The target was LigA, from Propionibacteriales.

Target sequence: MVAGPVSLTVATGATPAEQAATTVTVALATPPADSTDHIDLGEATSETEHGLTASERSGTNQEAGLTRRYTHSSYPGGWFELDAAVPVDRPFVVRIVETFDGARRKTYDVELDGQVAHSVDLTRTAGGQGTMTHQFLVEPSALTADGSVRIRFQDTGADYDPSVADVWVVPVG

Starting minibinder sequence: MRRPPATVDPEGRLYIRPDLTPKEVEAAIRMVRYLLREDPPPPARRGLEAVLRDLRERRREMRR

In silico complex, binder last:
């Protein structure tokens, strides 16, 4: 787990045409207070407890000082998925810590119970070793009603692959 | 599944979907407050506070 600055580009208008983008950086504390779940990818006990399944050639090691799981850059369309405990009647944030060894040209989807919830496109991102943290807000729905969602990282690109160190579920309501 | 009401991408860009319902505006306000609790550096704090102000104004306008 590494806490570091996160640059934010802030959309400030009612419509995209009215928005002015402002990049801001947020240092994220680790671990988040009041999380309902934490998946430590690359750590065998955590992966087993969260019901890991993965495509062929998906593997684990350390990158950027963190344990991580990857789909493998030589296996296009690779994936891995895990169950996460989620609030049933409150909004929450899925926080994802991604690792990089220098190159950042990758695209992938984050799916919740088989539905694409978040798409990641880093094909135009400057390279660099380290971590990036990204998050998305999830509203209560039929998907969250049983207190569990299956989170899938689905490679959609041909270059580099998703490489994830941590997933947190953080209630915000 | 609809696109999330609020997202921080891997480059740290906060995007707030423009067509939020009143409930989604409340949730987005809570997410921005959560981001502020993470003790951001001053430039990020100022940007998040501006976003929070805009969301609260949007909420007021939805109340007519």
């Amino acid at each position: 787990m590494v806490a570091g600055p996160v640059s934010l580009t802030v959309a400030t208008g009612a419509t995209p045409a009215e928005q002015a983008a402002t990049t801001v950086t947020v240092a994220l504390a680790t671990p988040p207070a009041d999380s309902t779940d934490h998946i430590d990818l690359g750590e065998a006990t955590s992966e087993t407890e969260h019901g890991l399944t993965a495509s062929e050639r998906s593997g684990t090691n350390q990158e950027a000082g963190l344990t991580r799981r990857y789909t493998h850059s030589s296996y296009p369309g690779g994936w891995f998925e895990l169950d996460a405990a989620v609030p049933v009647d409150r909004p929450f944030v899925v926080r994802i810590v991604e690792t990089f060894d220098g190159a950042r040209r990758k695209t992938y989807d984050v799916e919740l119970d088989g539905q694409v919830a978040h798409s990641v496109d880093l094909t135009r991102t400057a390279g660099g070793q380290g971590t990036m943290t990204h998050q998305f807000l999830v509203e209560p729905s039929a998907l969250t009603a049983d207190g569990s969602v299956r989170i899938r990282f689905q490679d959609t690109g041909a270059d580099y692959d998703p490489s994830v160190a941590d997933v947190w579920v953080v209630p915000v309501g | 599944m609809r696109r999330p009401p609020a997202t921080v991408d891997p480059e740290g860009r906060l995007y707030i979907r423009p067509d939020l319902t009143p409930k989604e505006v409340e949730a987005a306000i809570r997410m921005v407050r959560y981001l502020l609790r993470e003790d951001p550096p001053p430039p990020a704090r100022r940007g998040l506070e501006a976003v929070l102000r805009d969301l609260r104004e949007r909420r007021r306008e939805m109340r007519r």

Every structure and binding effect described here was computed, and none was measured.

The first mutant changed A to R at position 28, in the binder's first helix. The starting design, serving as the current lead, had no reliable placement on the target, so the alanine had no assignable contacts. With this substitution, the target was predicted to be held more weakly. The mutant also lacked a dependable pose, leaving no contacts to explain the loss.

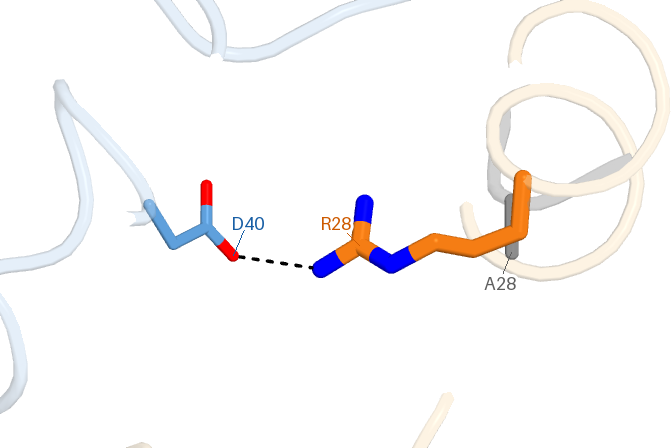
A to R at position 28 near target D40, with the old binder overlaid on the new pose, the old side chain gray, the new one orange and target residues blue. Only one of the repeated predictions is pictured each time, with dashes for its possible hydrogen bonds; only those that persist from model to model count as bonds in the text.

The next mutant combined G to E at position 12, in the second strand, with A to L at position 28. Neither original residue had a known partner. The computation gave weaker binding. Both substitutions added bulk, but with the placement still uncertain, the cause remained unclear.

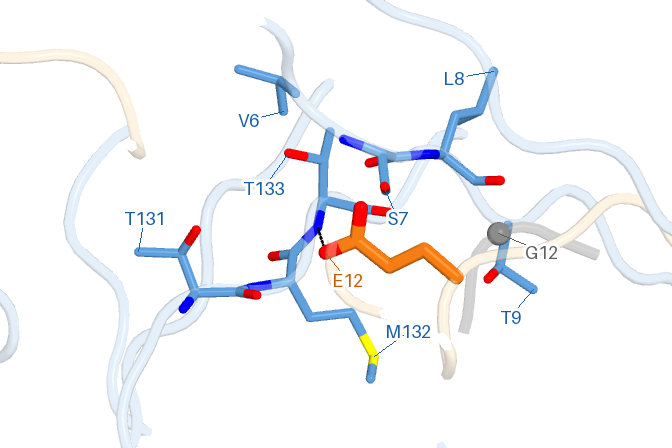
G to E at position 12, with target V6, S7, L8, T9 and T131 to T133.

Two prolines were then replaced, P to N at loop position 10 and P to V at position 43 in the second helix, again without known contacts. Carrying both, the binder was impaired in predicted binding and still had no settled pose. Proline restricts the backbone, so added flexibility may have been costly.

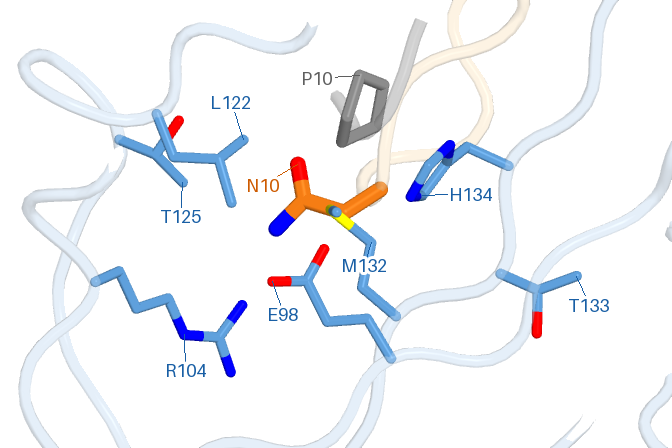
P to N at position 10, with target residues including L122, M132 and H134.

Another mutant changed L to I at position 48, a second-helix residue with no assignable partner. The target was predicted to be held far more tightly, and this mutant became the current lead. A well-defined complex appeared, with the binder's I48 against target V26. An aliphatic side chain suits a valine neighbor, but that contact hardly explained so large an effect from exchanging two isomers.

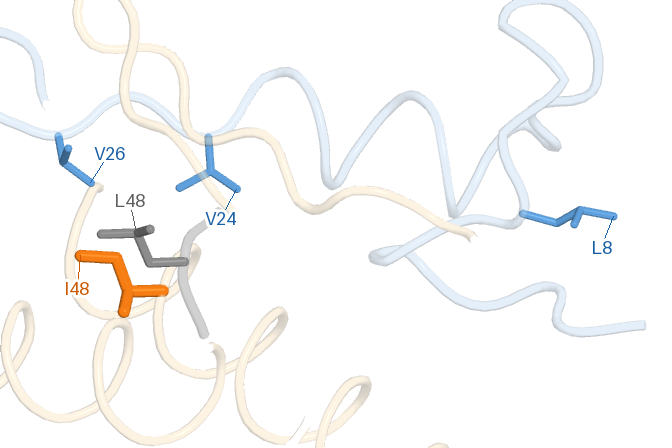
L to I at position 48, with target L8, V24 and V26.

Next came A to L at position 6, L to K at 35, A to L at 44 and D to N at 54. In the binder's first strand, A6 had lain against target L137 and hydrogen-bonded to it, backbone to backbone. The binder's L35 had grazed target L28, R95 and Q135, its A44 had brushed target T25, and its D54 had rested on target V6. Computed binding was much weaker, and the defined pose was lost. Leucine may have crowded the strand pairing, or lysine may have been repelled by target R95, but neither was tested alone.

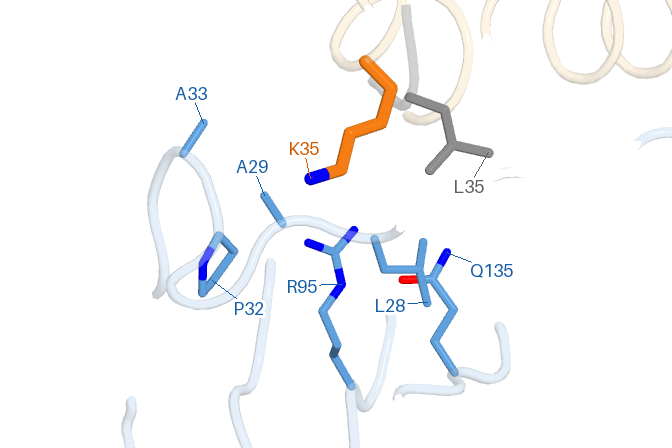
L to K at position 35, overlaid on the lead's pose, with target L28, A29, P32, A33, R95 and Q135.

The following mutant paired R to K at position 13 with Y to L at position 34. The binder's R13 had lightly touched target V24 and T25. Its Y34, in the first helix, had contacted target V170 and V172 and hydrogen-bonded to the backbone of target A33 and D34. The binder was improved in predicted binding, and both substitutions were carried forward.

In the shifted pose, the binder's K13 grazed only target V24, while its L34 kept both valine contacts without the hydrogen bonds. Its E38 moved a hydrogen bond from the backbone of target A33 to that of A29, its R37 lost a salt bridge to target D34, and its R30 left target P91. Leucine perhaps let the helix sit better on the nonpolar valines, although the lysine could also have contributed.

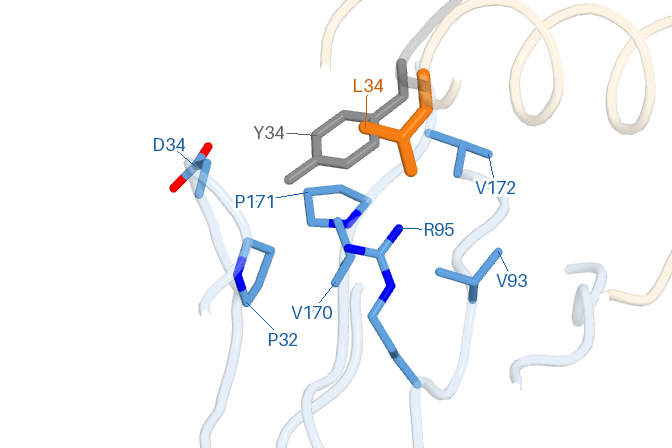
Y to L at position 34, with target residues including D34, V170 and V172.

The binder's N-terminal stretch then received M to E at position 1, R to I at 3, A to L at 6 and P to K at 10. Its M1 had nestled among target L112, Q115, A117 and L143, with a backbone hydrogen bond to Q115, while its R3 had no lasting partner. Its A6 had paired with target L137, and its P10 had lain against target L122, M132 and H134. The target was predicted to be held far more weakly, with no reliable pose. Putting charges into two largely nonpolar sites was a plausible cause, as was the larger residue at position 6.

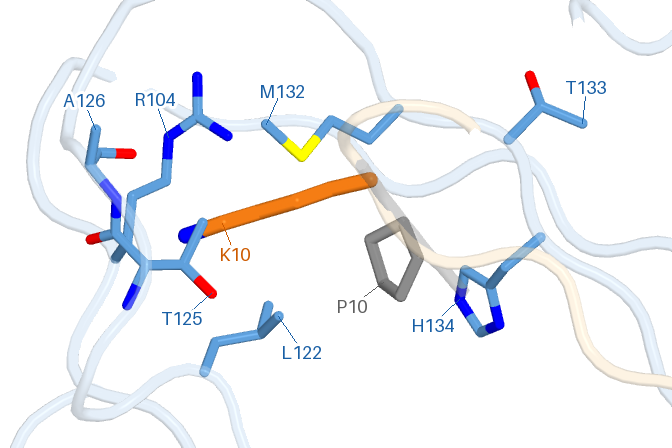
P to K at position 10, overlaid on the lead's pose, with target residues including L122, M132 and H134.

In the second helix, a mutant combined I to L at position 48, D to G at 54, R to Q at 56 and M to L at 62. The binder's I48 had contacted target V26 and its D54 had grazed target L8, while the other two had no steady partners. The computation gave tighter binding, and this mutant became the current lead.

The pose shifted again. The binder's restored L48 reached both target V24 and V26, its G54 skimmed target P16 and A17, and positions 56 and 62 stayed free. Its L14 gained target A21, and its V51 gained target A20 and A21. Removing the aspartate side chain may have let the helix approach this small-residue patch, though no substitution was isolated. Leucine at 48 evidently could support the modelled complex in this setting.

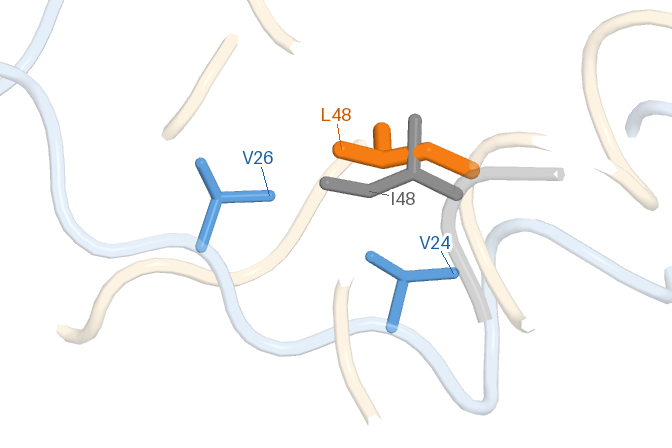
I to L at position 48, with target V24 and V26.

A single substitution followed, T to D at position 21, a binder loop residue with no lasting target contact. Predicted binding was essentially unchanged, and the current lead was kept. The aspartate also found no partner, so its charge probably had little bearing on the interface.

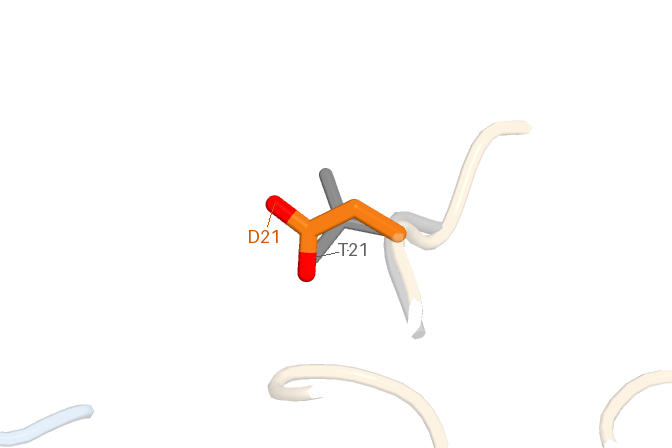
T to D at position 21, with no target residue near enough to draw.

The next mutant changed L to F at position 55, where the binder's second helix had rested on target A17. With phenylalanine there, the target was predicted to be held far more weakly, and the placement became uncertain. This substitution stood alone, so the loss was its own. The rigid ring probably did not fit where leucine had, against the target or within the binder.

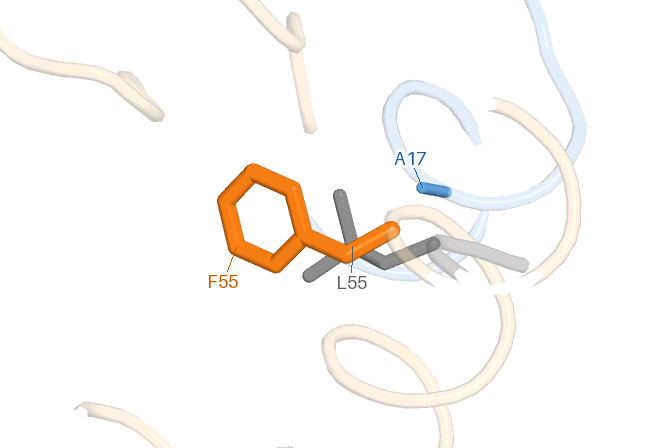
L to F at position 55, overlaid on the lead's pose, with target A17.

Then came P to I at position 5, G to A at 12, L to Q at 14 and A to K at 28. The binder's P5 had contacted target L137, which its A28 had only brushed. Its G12 had made a backbone hydrogen bond with target V26, and its L14 had covered target A21 and V24. Computed binding was much weaker, with no dependable pose. Glutamine may have spoiled a hydrophobic contact, or alanine may have strained a backbone shape that needed glycine, but the effects could not be separated.

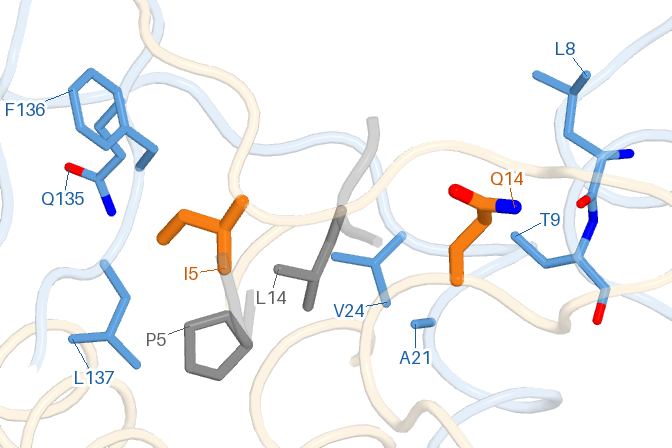
L to Q at position 14 and P to I at 5, overlaid on the lead's pose, with target residues including A21, V24 and L137.

Another mutant carried R to I at position 30, M to L at 31, L to F at 34 and G to E at 54. The binder's R30 had lain on target V172 and G173, its M31 on target V93, L137 and V172, and its L34 on target V170 and V172. Its G54 had skimmed target P16 and A17. This binder was impaired in predicted binding.

Its I30 contacted target P91 and V172, its F34 kept both valines, and its E54 met target L8, but its L31 retained only target L137. The binder's L14 lost target A21, and its A27 lost target P91 and L137. Its Y15 gained target P5, while its E24 came close to the like-charged target E139. The shorter reach of leucine at 31 and that repulsion may both have contributed.

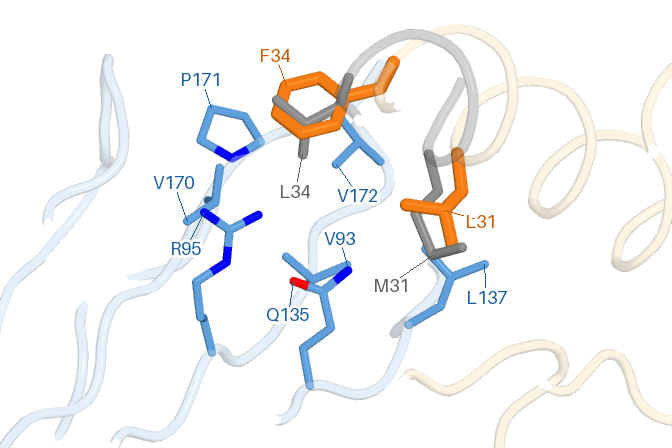
M to L at position 31 and L to F at 34, with target residues including V93, L137, V170 and V172.

Two first-helix substitutions followed, L to Y at position 35 and E to Y at 38. The binder's L35 had grazed target L28, R95 and Q135. Its E38 had lain against target A29, hydrogen-bonded to that residue's backbone and formed a salt bridge with target R95. The target was predicted to be held far more weakly, and no clear pose remained. Tyrosine cannot replace a carboxylate in a salt bridge, and two rings on neighboring turns may also have caused crowding.

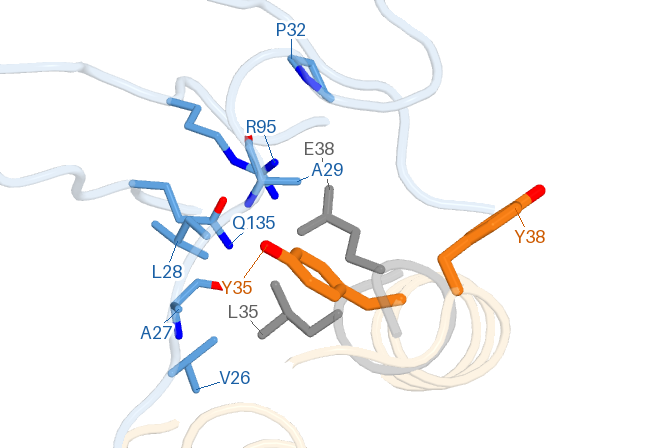
E to Y at position 38 and L to Y at 35, overlaid on the lead's pose, with target residues including L28, A29 and R95.

The next pair was I to P at position 16 and V to M at 51. The binder's I16 had brushed target A17, E18 and A21, and its V51 had sat on target A20 and A21. The computation gave much weaker binding and no reliable placement. Proline, lacking a backbone NH, may have disrupted the second strand, or methionine may have been too long for the close approach to the alanines.

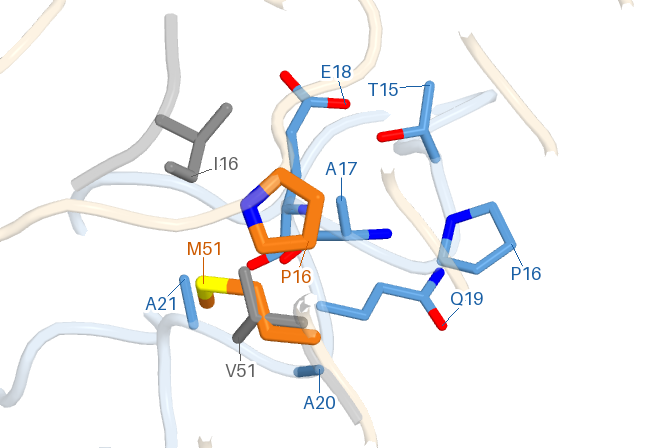
V to M at position 51 and I to P at 16, overlaid on the lead's pose, with target T15 through A21.

A further mutant combined M to E at position 1, P to A at 5, K to R at 23 and L to W at 55. The binder's M1 had contacted target L112, Q115, A117 and L143. Its P5 had met target L137, its K23 had grazed target E139, and its L55 had rested on target A17. This binder was severely impaired in predicted binding and had no settled pose. Tryptophan plausibly repeated the trouble seen with phenylalanine at 55, and glutamate seemed ill suited to the leucines around position 1.

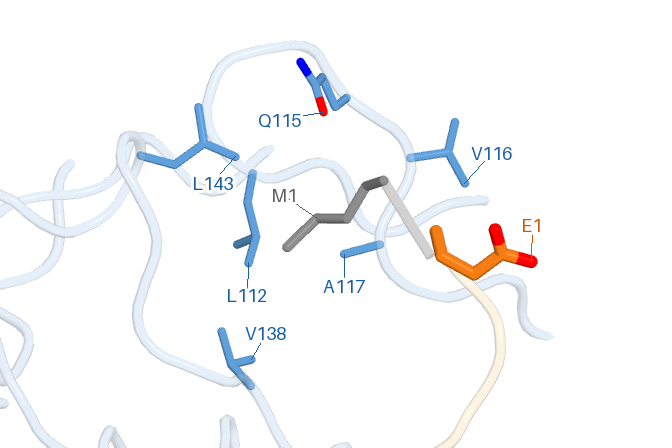
M to E at position 1, overlaid on the lead's pose, with target L112, Q115, V116, A117, V138 and L143.

Charges were then altered by I to E at position 16, R to E at 17, K to D at 23 and G to R at 54. The binder's I16 had lightly touched target A17, E18 and A21, its K23 target E139, and its G54 target P16 and A17. Its R17 had no steady partner. The target was predicted to be held far more weakly, without a defined pose. The new acids may have been repelled by target E18 and E139, and arginine may have obstructed the second helix's approach.

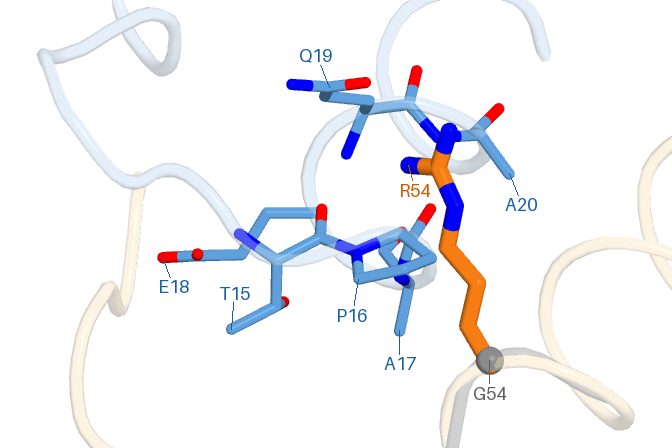
G to R at position 54, overlaid on the lead's pose, with target T15 through A20.

The first helix also received E to V at position 24 and R to Y at 30. The binder's E24 had lain against target E139, and its R30 against target V172 and G173. Computed binding was much weaker. In a shifted pose, the binder's V24 had no steady partner, while its Y30 kept the old contacts and added target P91. Its Y15, P18 and M31 gained target P5, V6 and Q135, respectively. However, its M1 lost target L112 and the hydrogen bond to target Q115, and its P4 left target A117. Local gains apparently did not offset the loosened N-terminus.

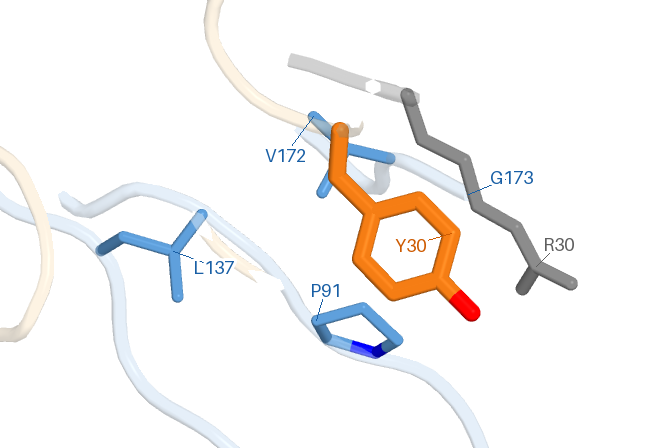
R to Y at position 30, with target P91, L137, V172 and G173.

The best design overall was the lead established by the four second-helix substitutions, and it was predicted to bind far better than the start. It differed from the start by R to K at position 13, Y to L at 34, D to G at 54, R to Q at 56 and M to L at 62, with position 48 back at leucine.

Final sequence: MRRPPATVDPEGKLYIRPDLTPKEVEAAIRMVRLLLREDPPPPARRGLEAVLRGLQERRRELRR

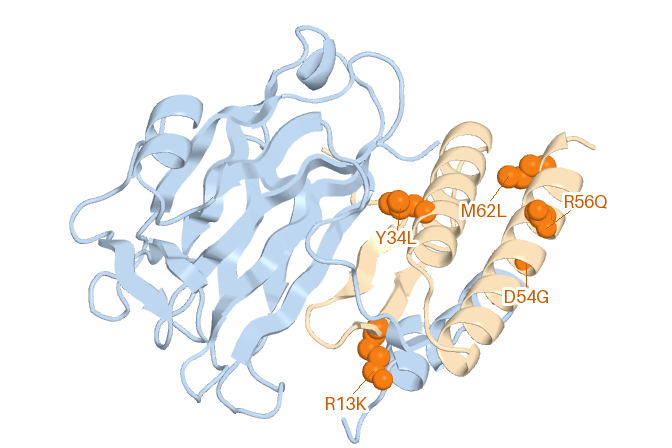
The whole final complex, with the target pale blue, the binder pale orange and side chains that differ from the start as orange spheres.

The predictions favored a broad, mostly nonpolar interface aligned by backbone hydrogen bonds, from the binder's A6, V8 and G12 to target L137, Q135 and V26, respectively. Around these, they favored methionine at binder position 1 for target L112 and L143, and prolines at 4, 5 and 10 along the target surface bearing F136, L137 and M132. In the first helix, the preferred residues were a long, flexible methionine at 31 for target V93, L137 and V172, leucine at 34 for target V170 and V172, and glutamate at 38 for target R95. Target A17, A20, A21, V24 and V26 were best covered by aliphatic residues at binder positions 14, 48, 51 and 55, with glycine at 54.

The predictions disfavored an aromatic ring at binder position 55 most directly. Other warnings came from combined substitutions and were less certain: charges at 1 or 10, extra bulk at 6, 12 or 51, a polar residue at 14, loss of the acid at 38, and new acids near target E18 or E139.